# Side-chain replacements in a nanobody against a FeoA family protein

Target, a bacterial FeoA family protein: MAELKLDDLRTGEKGKIVKILGNGSFRIRLMELGFVPGAEVKVVRYAPLKDPVEYEIKGYHITLRHEEAAQILVKKLD

Starting nanobody, numbered sequentially along its chain: DVQLVESGGGLVQPGGSLRLSCAASESSFSLKAMAWYRQGPGEQRELVAVITSDGMAGYADSVKGRFTISRDNAKNMVYLLMSNLRPEDTAVYYCNRFGKDPWGQGTQVTVSS

The two are predicted to dock like this:
């Protein structure tokens, strides 16, 4: 399966996290919230202007901008 | 050795608002994600909101748009502003290090006419 960026997924699609790019505080914060290899994330909805995007992970919803979600590599789940 | 003390609960009418506070005794608190959980009568404890050390927030679908989590790292405080409260929000509310021991005693929120 090809790796995709999380922001390439569309509403209702799911991905399994491969890794988070970079080495800054954003990566650390997402890992605090359970964005770790193997975790499942689902696209809940796009905002009216298509940014930001709402995701579901670990029983909660969180909103990420495209530039943030683009740092998260996933494998799309069928 | 971390102590978590929840406060701000009480009796409130439907549609009302409350602000819960959580005080942590340990400075390492500012380096960790924090969360609010709640446990209703006869129910399992459930996640309500989560906040990263730098303020990214997430919410359970049932409270999204009504509740706001925030934190003040300088004071080692986490807050939950609850608006437009409903009877089903009645529960003991706990703040916690994202599901890890230890847990505080919680603070009771009762929404009743």

All structures and binding effects described here are computed, not measured, and may be mistaken.

Trial 1. The binder receives Val50Phe + Gly58Glu, both in CDR2. Val50 rests against target Leu33 and Tyr60, while Gly58 grazes target Tyr60, His61 and Ile62. The variant ranks lower, so the starting sequence remains the working design. No reliable binding geometry emerges; either larger side chain may crowd the surface around Tyr60.

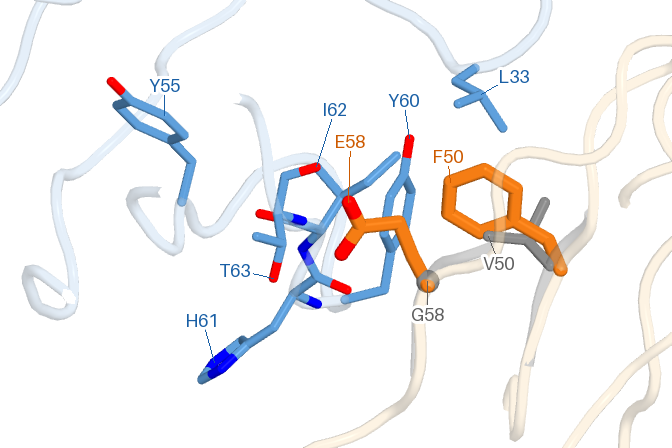
Val50Phe + Gly58Glu near target Leu33, Tyr60 and His61, with old side chains gray, new ones orange and target residues blue. The close-ups each come from a single predicted structure, whose polar contacts are dashed; the text goes by what most predictions agree on, which may be fewer bonds.

Trial 2. In Ser53Asp + Met56Trp + Phe98Ile, the CDR2 serine hydrogen-bonds to target Arg29 and Glu32, the CDR2 methionine meets target Phe26 and Ile62, and the CDR3 phenylalanine covers target Leu33 and Tyr60. The combination is computed to be unfavorable, and its placement is uncertain. Repulsion between the new aspartate and Glu32 is one possible cause.

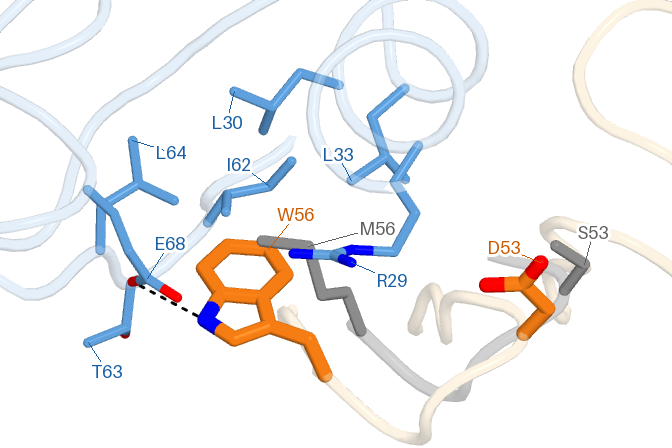
Met56Trp + Ser53Asp with target Arg29, Leu33 and Ile62.

Trial 3. Ala57Ser + Gly58Asn + Phe98Ser puts polar groups at two CDR2 positions that skim target His61 and Ile62, and in place of the ring on target Leu33 and Tyr60. The modelled interface deteriorates, leaving no dependable contacts. Serine is probably a poor cover for that hydrophobic patch, though its effect is not isolated.

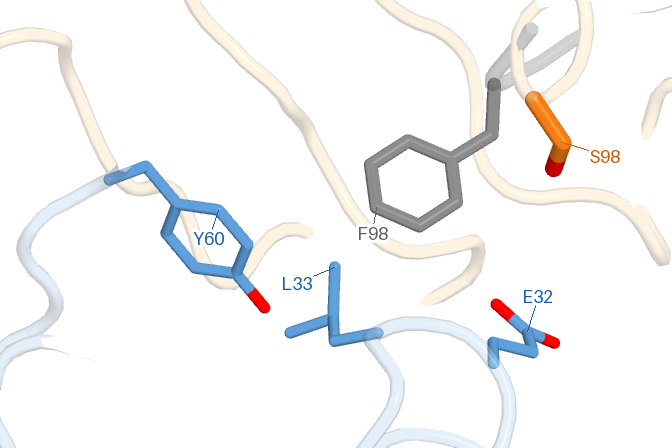
Phe98Ser beside target Glu32, Leu33 and Tyr60.

Trial 4. Gly99Glu adds an acidic side chain in CDR3, where glycine has no consistent contact with the target. This variant ranks higher and becomes the working design. Glu99 forms a salt bridge with Lys58 in a target loop. The gain likely comes from pairing that charge at a position with no existing contact to sacrifice.

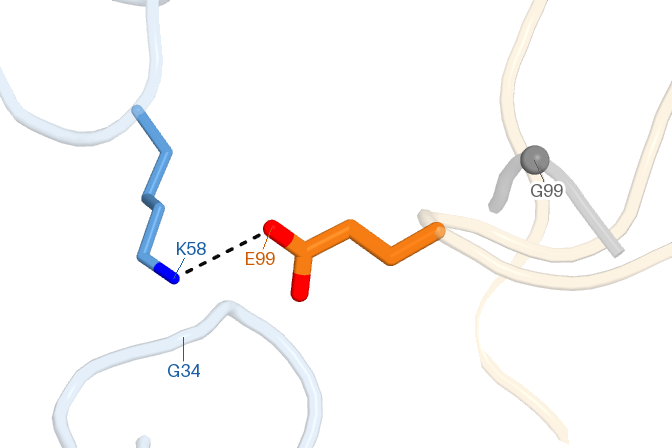
Gly99Glu with target Gly34 and Lys58.

Trial 5. Ser53Pro replaces a serine that makes a hydrogen bond to target Arg29 and a backbone hydrogen bond to target Glu32. The replacement is computed to be unfavorable. Proline leans on Arg29, but both bonds disappear. It has neither a hydroxyl nor a backbone NH, which plausibly makes it a poor partner for these charged helix residues.

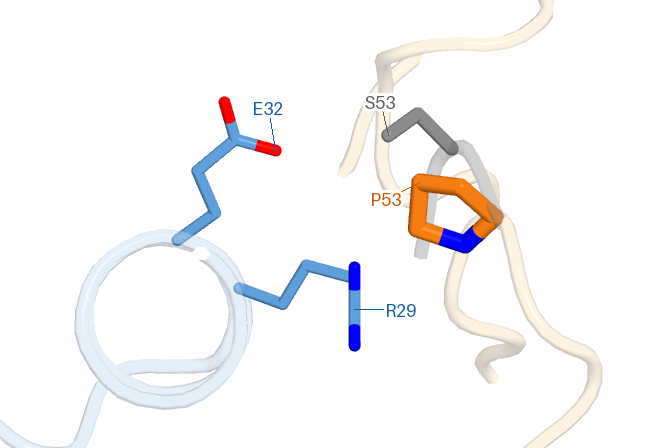
Ser53Pro beside target Arg29 and Glu32.

Trial 6. Ser53Arg + Glu99Thr changes the serine bonded to target Arg29 and Glu32 and the glutamate paired with target Lys58. The result ranks far lower, and the nanobody cannot be placed with confidence. Arginine may crowd and repel Arg29, while neutral threonine cannot supply a salt bridge.

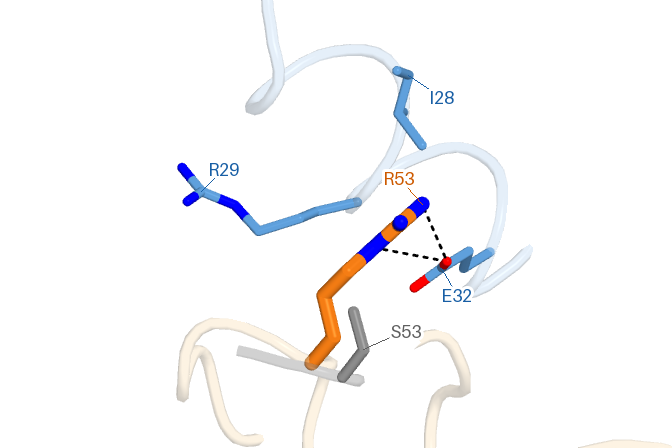
Ser53Arg with target Ile28, Arg29 and Glu32.

Trial 7. Leu31Lys + Ala57Ser + Gly58Tyr alters lightly engaged residues: Leu31 in CDR1 brushes target Glu32, Ala57 skims target His61 and Ile62, and Gly58 skims target Tyr60 and His61. The modelled interface deteriorates sharply, with no clear arrangement of the partners. Light contact need not mean spare room, and tyrosine may be too large for position 58.

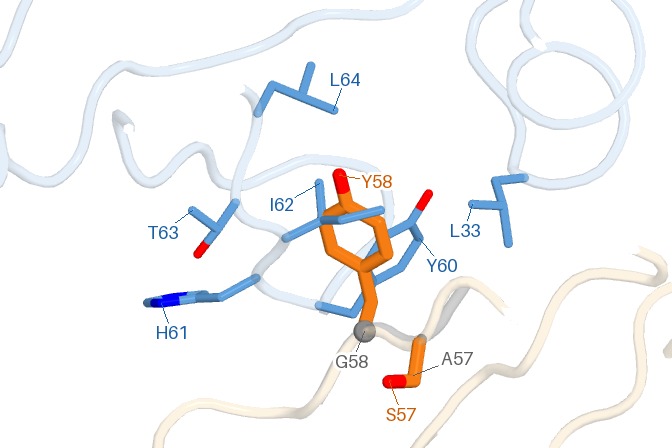
Gly58Tyr + Ala57Ser near target Tyr60, His61 and Ile62.

Trial 8. Val50Ile + Tyr59Leu modifies the valine on target Leu33 and Tyr60, and a CDR2 tyrosine whose backbone hydrogen-bonds to that of target His61. The pair ranks lower. Both new residues keep those interactions, while binder Lys64 gains contact with His61 and binder Met56 loses target Phe26. These shifts do not clearly explain the decline.

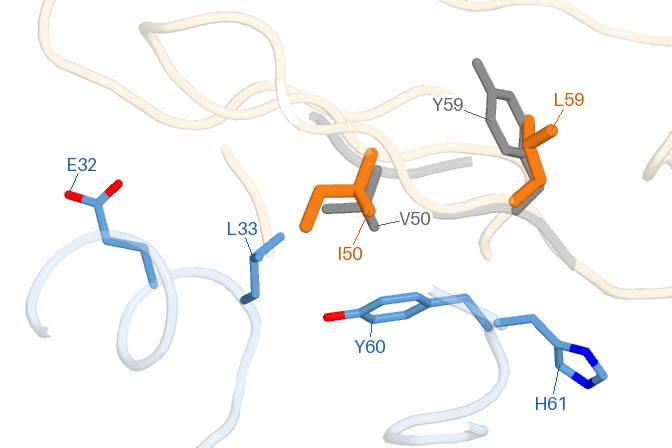
Val50Ile + Tyr59Leu with target Leu33, Tyr60 and His61.

Trial 9. The replacements are Thr52Ser + Met56Glu + Glu99Tyr. Thr52 in CDR2 touches target Arg29 and Leu33, Met56 lies against target Phe26, Leu33 and Ile62, and Glu99 pairs with target Lys58. The set is computed to be strongly unfavorable and yields no trustworthy complex. Putting a charge on a hydrophobic patch and removing one from a salt bridge could both contribute.

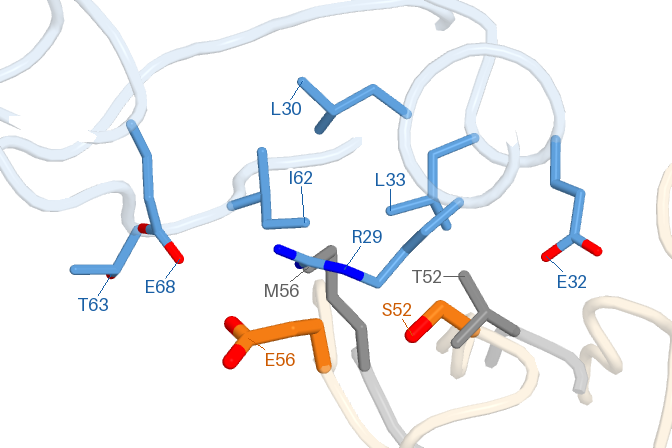
Met56Glu + Thr52Ser near target Arg29, Leu33 and Ile62.

Trial 10. Ala33Tyr + Ser53His introduces rings at the CDR1 alanine resting on target Glu32 and the serine bonded to target Arg29 and Glu32. This design ranks far below the working design, and its contacts are unresolved. The small original residues probably allow a close approach to the target helix that rings would obstruct.

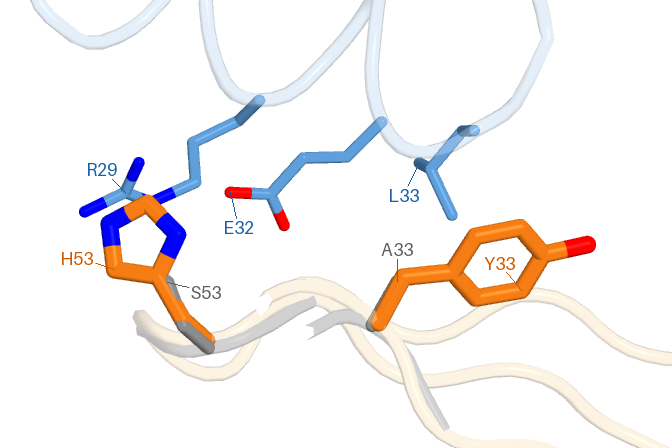
Ala33Tyr + Ser53His with target Arg29, Glu32 and Leu33.

Trial 11. Leu31Gly + Thr52Ala shortens the leucine that brushes target Glu32 and the threonine lying on target Arg29 and Leu33. The modelled interface improves greatly, and both replacements enter the working design. Gly31 and Ala52 keep the same partners, so the contacts alone do not explain the gain. Less bulk may let the loops settle more comfortably against the helix, but neither replacement can be credited separately.

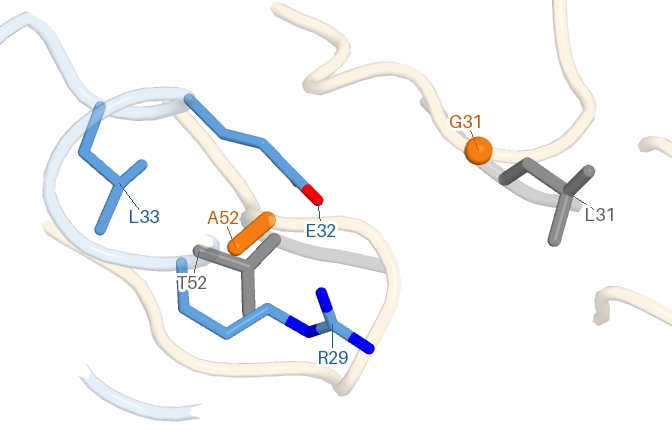
Thr52Ala + Leu31Gly beside target Arg29, Glu32 and Leu33.

Trial 12. Gly31Arg + Phe98Met exchanges the glycine at the edge of target Glu32 and the ring that now contacts target Leu33, Lys58 and Tyr60. The variant ranks much lower. Arg31 only grazes Glu32, Met98 makes marginal contact with Glu32 and Leu33, and binder Glu99 loses its salt bridge to Lys58. This suggests that the ring both covers the patch and helps align the neighboring charge pair.

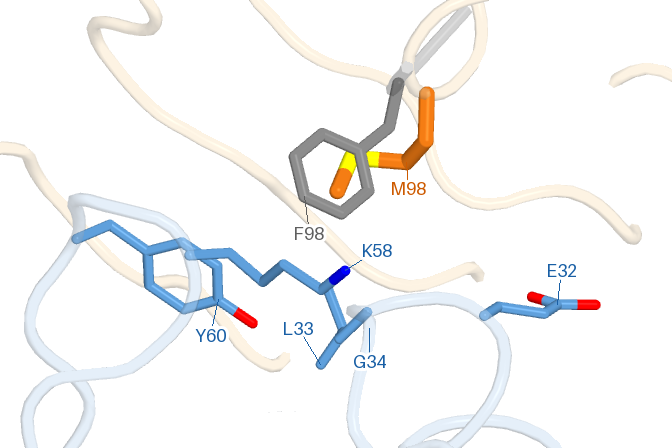
Phe98Met with target Leu33, Lys58 and Tyr60.

Trial 13. Ala57Tyr + Phe98Arg replaces an alanine just reaching target Ile62, along with the same ring on target Leu33, Lys58 and Tyr60. Together they are computed to be highly unfavorable, and no convincing binding mode appears. Arginine would bring positive charge beside Lys58 and onto a largely nonpolar surface, a likely mismatch.

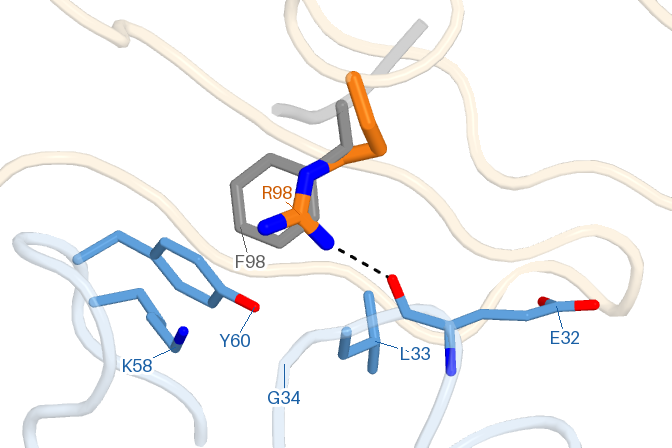
Phe98Arg near target Leu33, Lys58 and Tyr60.

Trial 14. The binder receives Lys32Asn + Met56Phe + Gly58Ala. Lys32 in CDR1 grazes target Glu32, Met56 now meets target Leu30, Leu33 and Ile62, and Gly58 skims target Tyr60 and His61. The combination ranks higher and is carried forward as the working design. Asn32 stays peripheral, Phe56 lies against target Arg29, Leu33 and Ile62, and Ala58 rests on Tyr60. Binder Leu47 also gains target Gly59, while binder Ala52 loses Arg29. The ring and added methyl may fill the nonpolar interface more fully, although their individual shares are unknown.

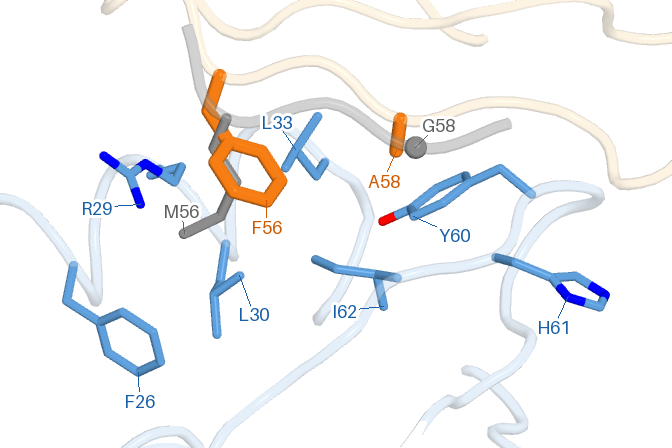
Met56Phe + Gly58Ala with target Arg29, Leu33, Tyr60 and Ile62.

Trial 15. Asn32Lys + Ala33Lys + Phe56Trp changes the asparagine grazing target Glu32, the alanine set against it, and the ring on target Arg29, Leu33 and Ile62. The modelled interface deteriorates severely and has no reliable geometry. Since earlier working designs accommodate Lys32, excess bulk at binder position 33 or 56 is the likelier cause, despite lysine's possible attraction to Glu32.

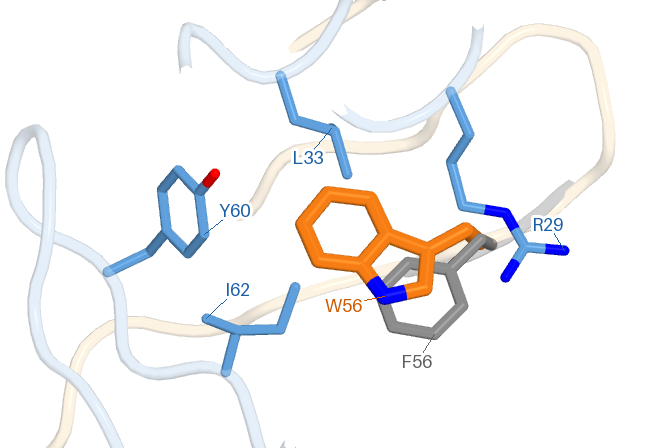
Phe56Trp beside target Arg29, Leu33 and Ile62.

Trial 16. Ala52Tyr + Phe56Tyr involves two residues that share target Leu33, with Phe56 also touching target Arg29 and Ile62. The pair ranks far lower, and the nanobody's position is uncertain. Tyrosine may overfill position 52, while a hydroxyl at 56 could be buried without a bonding partner.

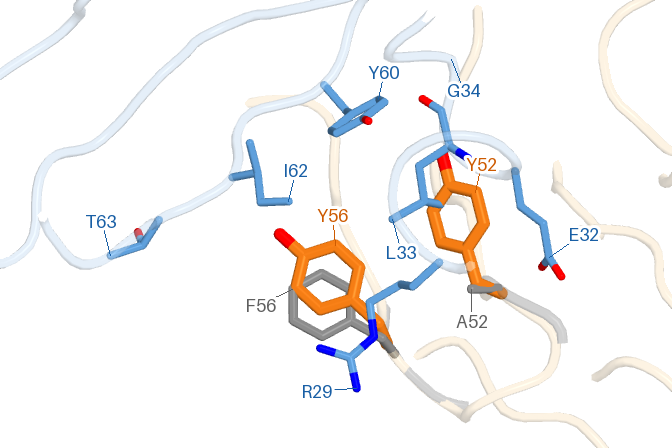
Phe56Tyr + Ala52Tyr with target Arg29, Leu33 and Ile62.

Trial 17. Val50Met + Phe98Ile swaps two residues that contact target Leu33 and Tyr60, the phenylalanine also reaching target Lys58. The change is computed to be very unfavorable, with no well-defined complex. Both new side chains are hydrophobic, so shape appears to matter here as well as nonpolar character.

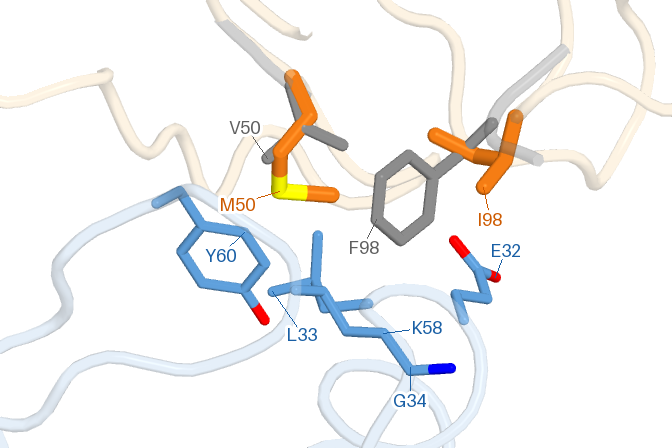
Phe98Ile + Val50Met near target Leu33, Lys58 and Tyr60.

Trial 18. Ala33Tyr + Asp54Gln replaces the alanine on target Glu32 and the CDR2 aspartate that forms a salt bridge with target Arg29. The modelled interface deteriorates greatly, and new contacts cannot be assigned. Tyrosine may collide with the helix, and glutamine lacks the charge that complements Arg29.

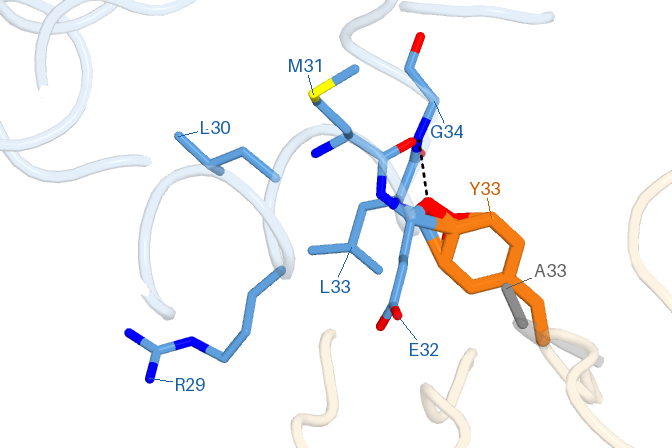
Ala33Tyr with target Arg29, Glu32 and Leu33.

The best design overall comes from trial 14 and carries Leu31Gly + Lys32Asn + Thr52Ala + Met56Phe + Gly58Ala + Gly99Glu. It ranks far higher than the start, and its interface is predicted with confidence.

Final sequence: DVQLVESGGGLVQPGGSLRLSCAASESSFSGNAMAWYRQGPGEQRELVAVIASDGFAAYADSVKGRFTISRDNAKNMVYLLMSNLRPEDTAVYYCNRFEKDPWGQGTQVTVSS

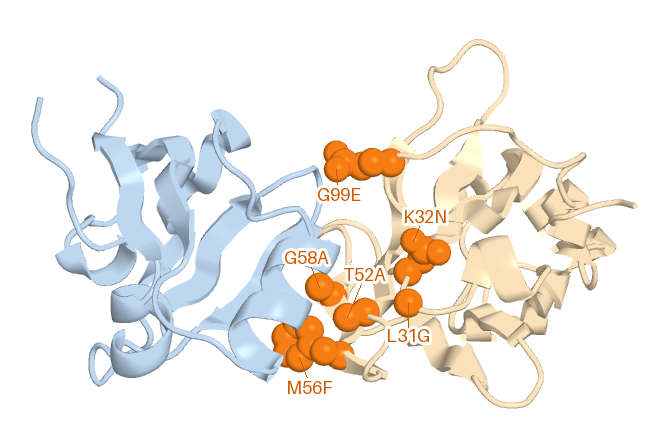
The whole final complex, with the target pale blue, the binder pale orange and side chains that differ from the start as orange spheres.

The predictions favor a closely fitted nonpolar surface over target Leu33, Tyr60 and Ile62. The binder supplies it with phenylalanines at 56 and 98, compact Val50, alanines at 52 and 58, and framework Leu47. Near target Glu32, the favored binder residues are small: Gly31, Ala33 and a hydrogen-bonding Ser53.

Around this center, the predictions favor complementary charges, pairing binder Asp54, Glu99 and framework Lys64 with target Arg29, Lys58 and Glu54, respectively. Binder Tyr59 adds a backbone hydrogen bond to target His61.

They disfavor proline at binder position 53. The other warnings are less certain because they come from combined replacements: avoid bulky residues at 33, 52 and 53, anything larger than valine at 50 or alanine at 58, glutamate or a ring side chain larger than phenylalanine at 56, and the loss of Phe98 or of the acids at 54 and 99.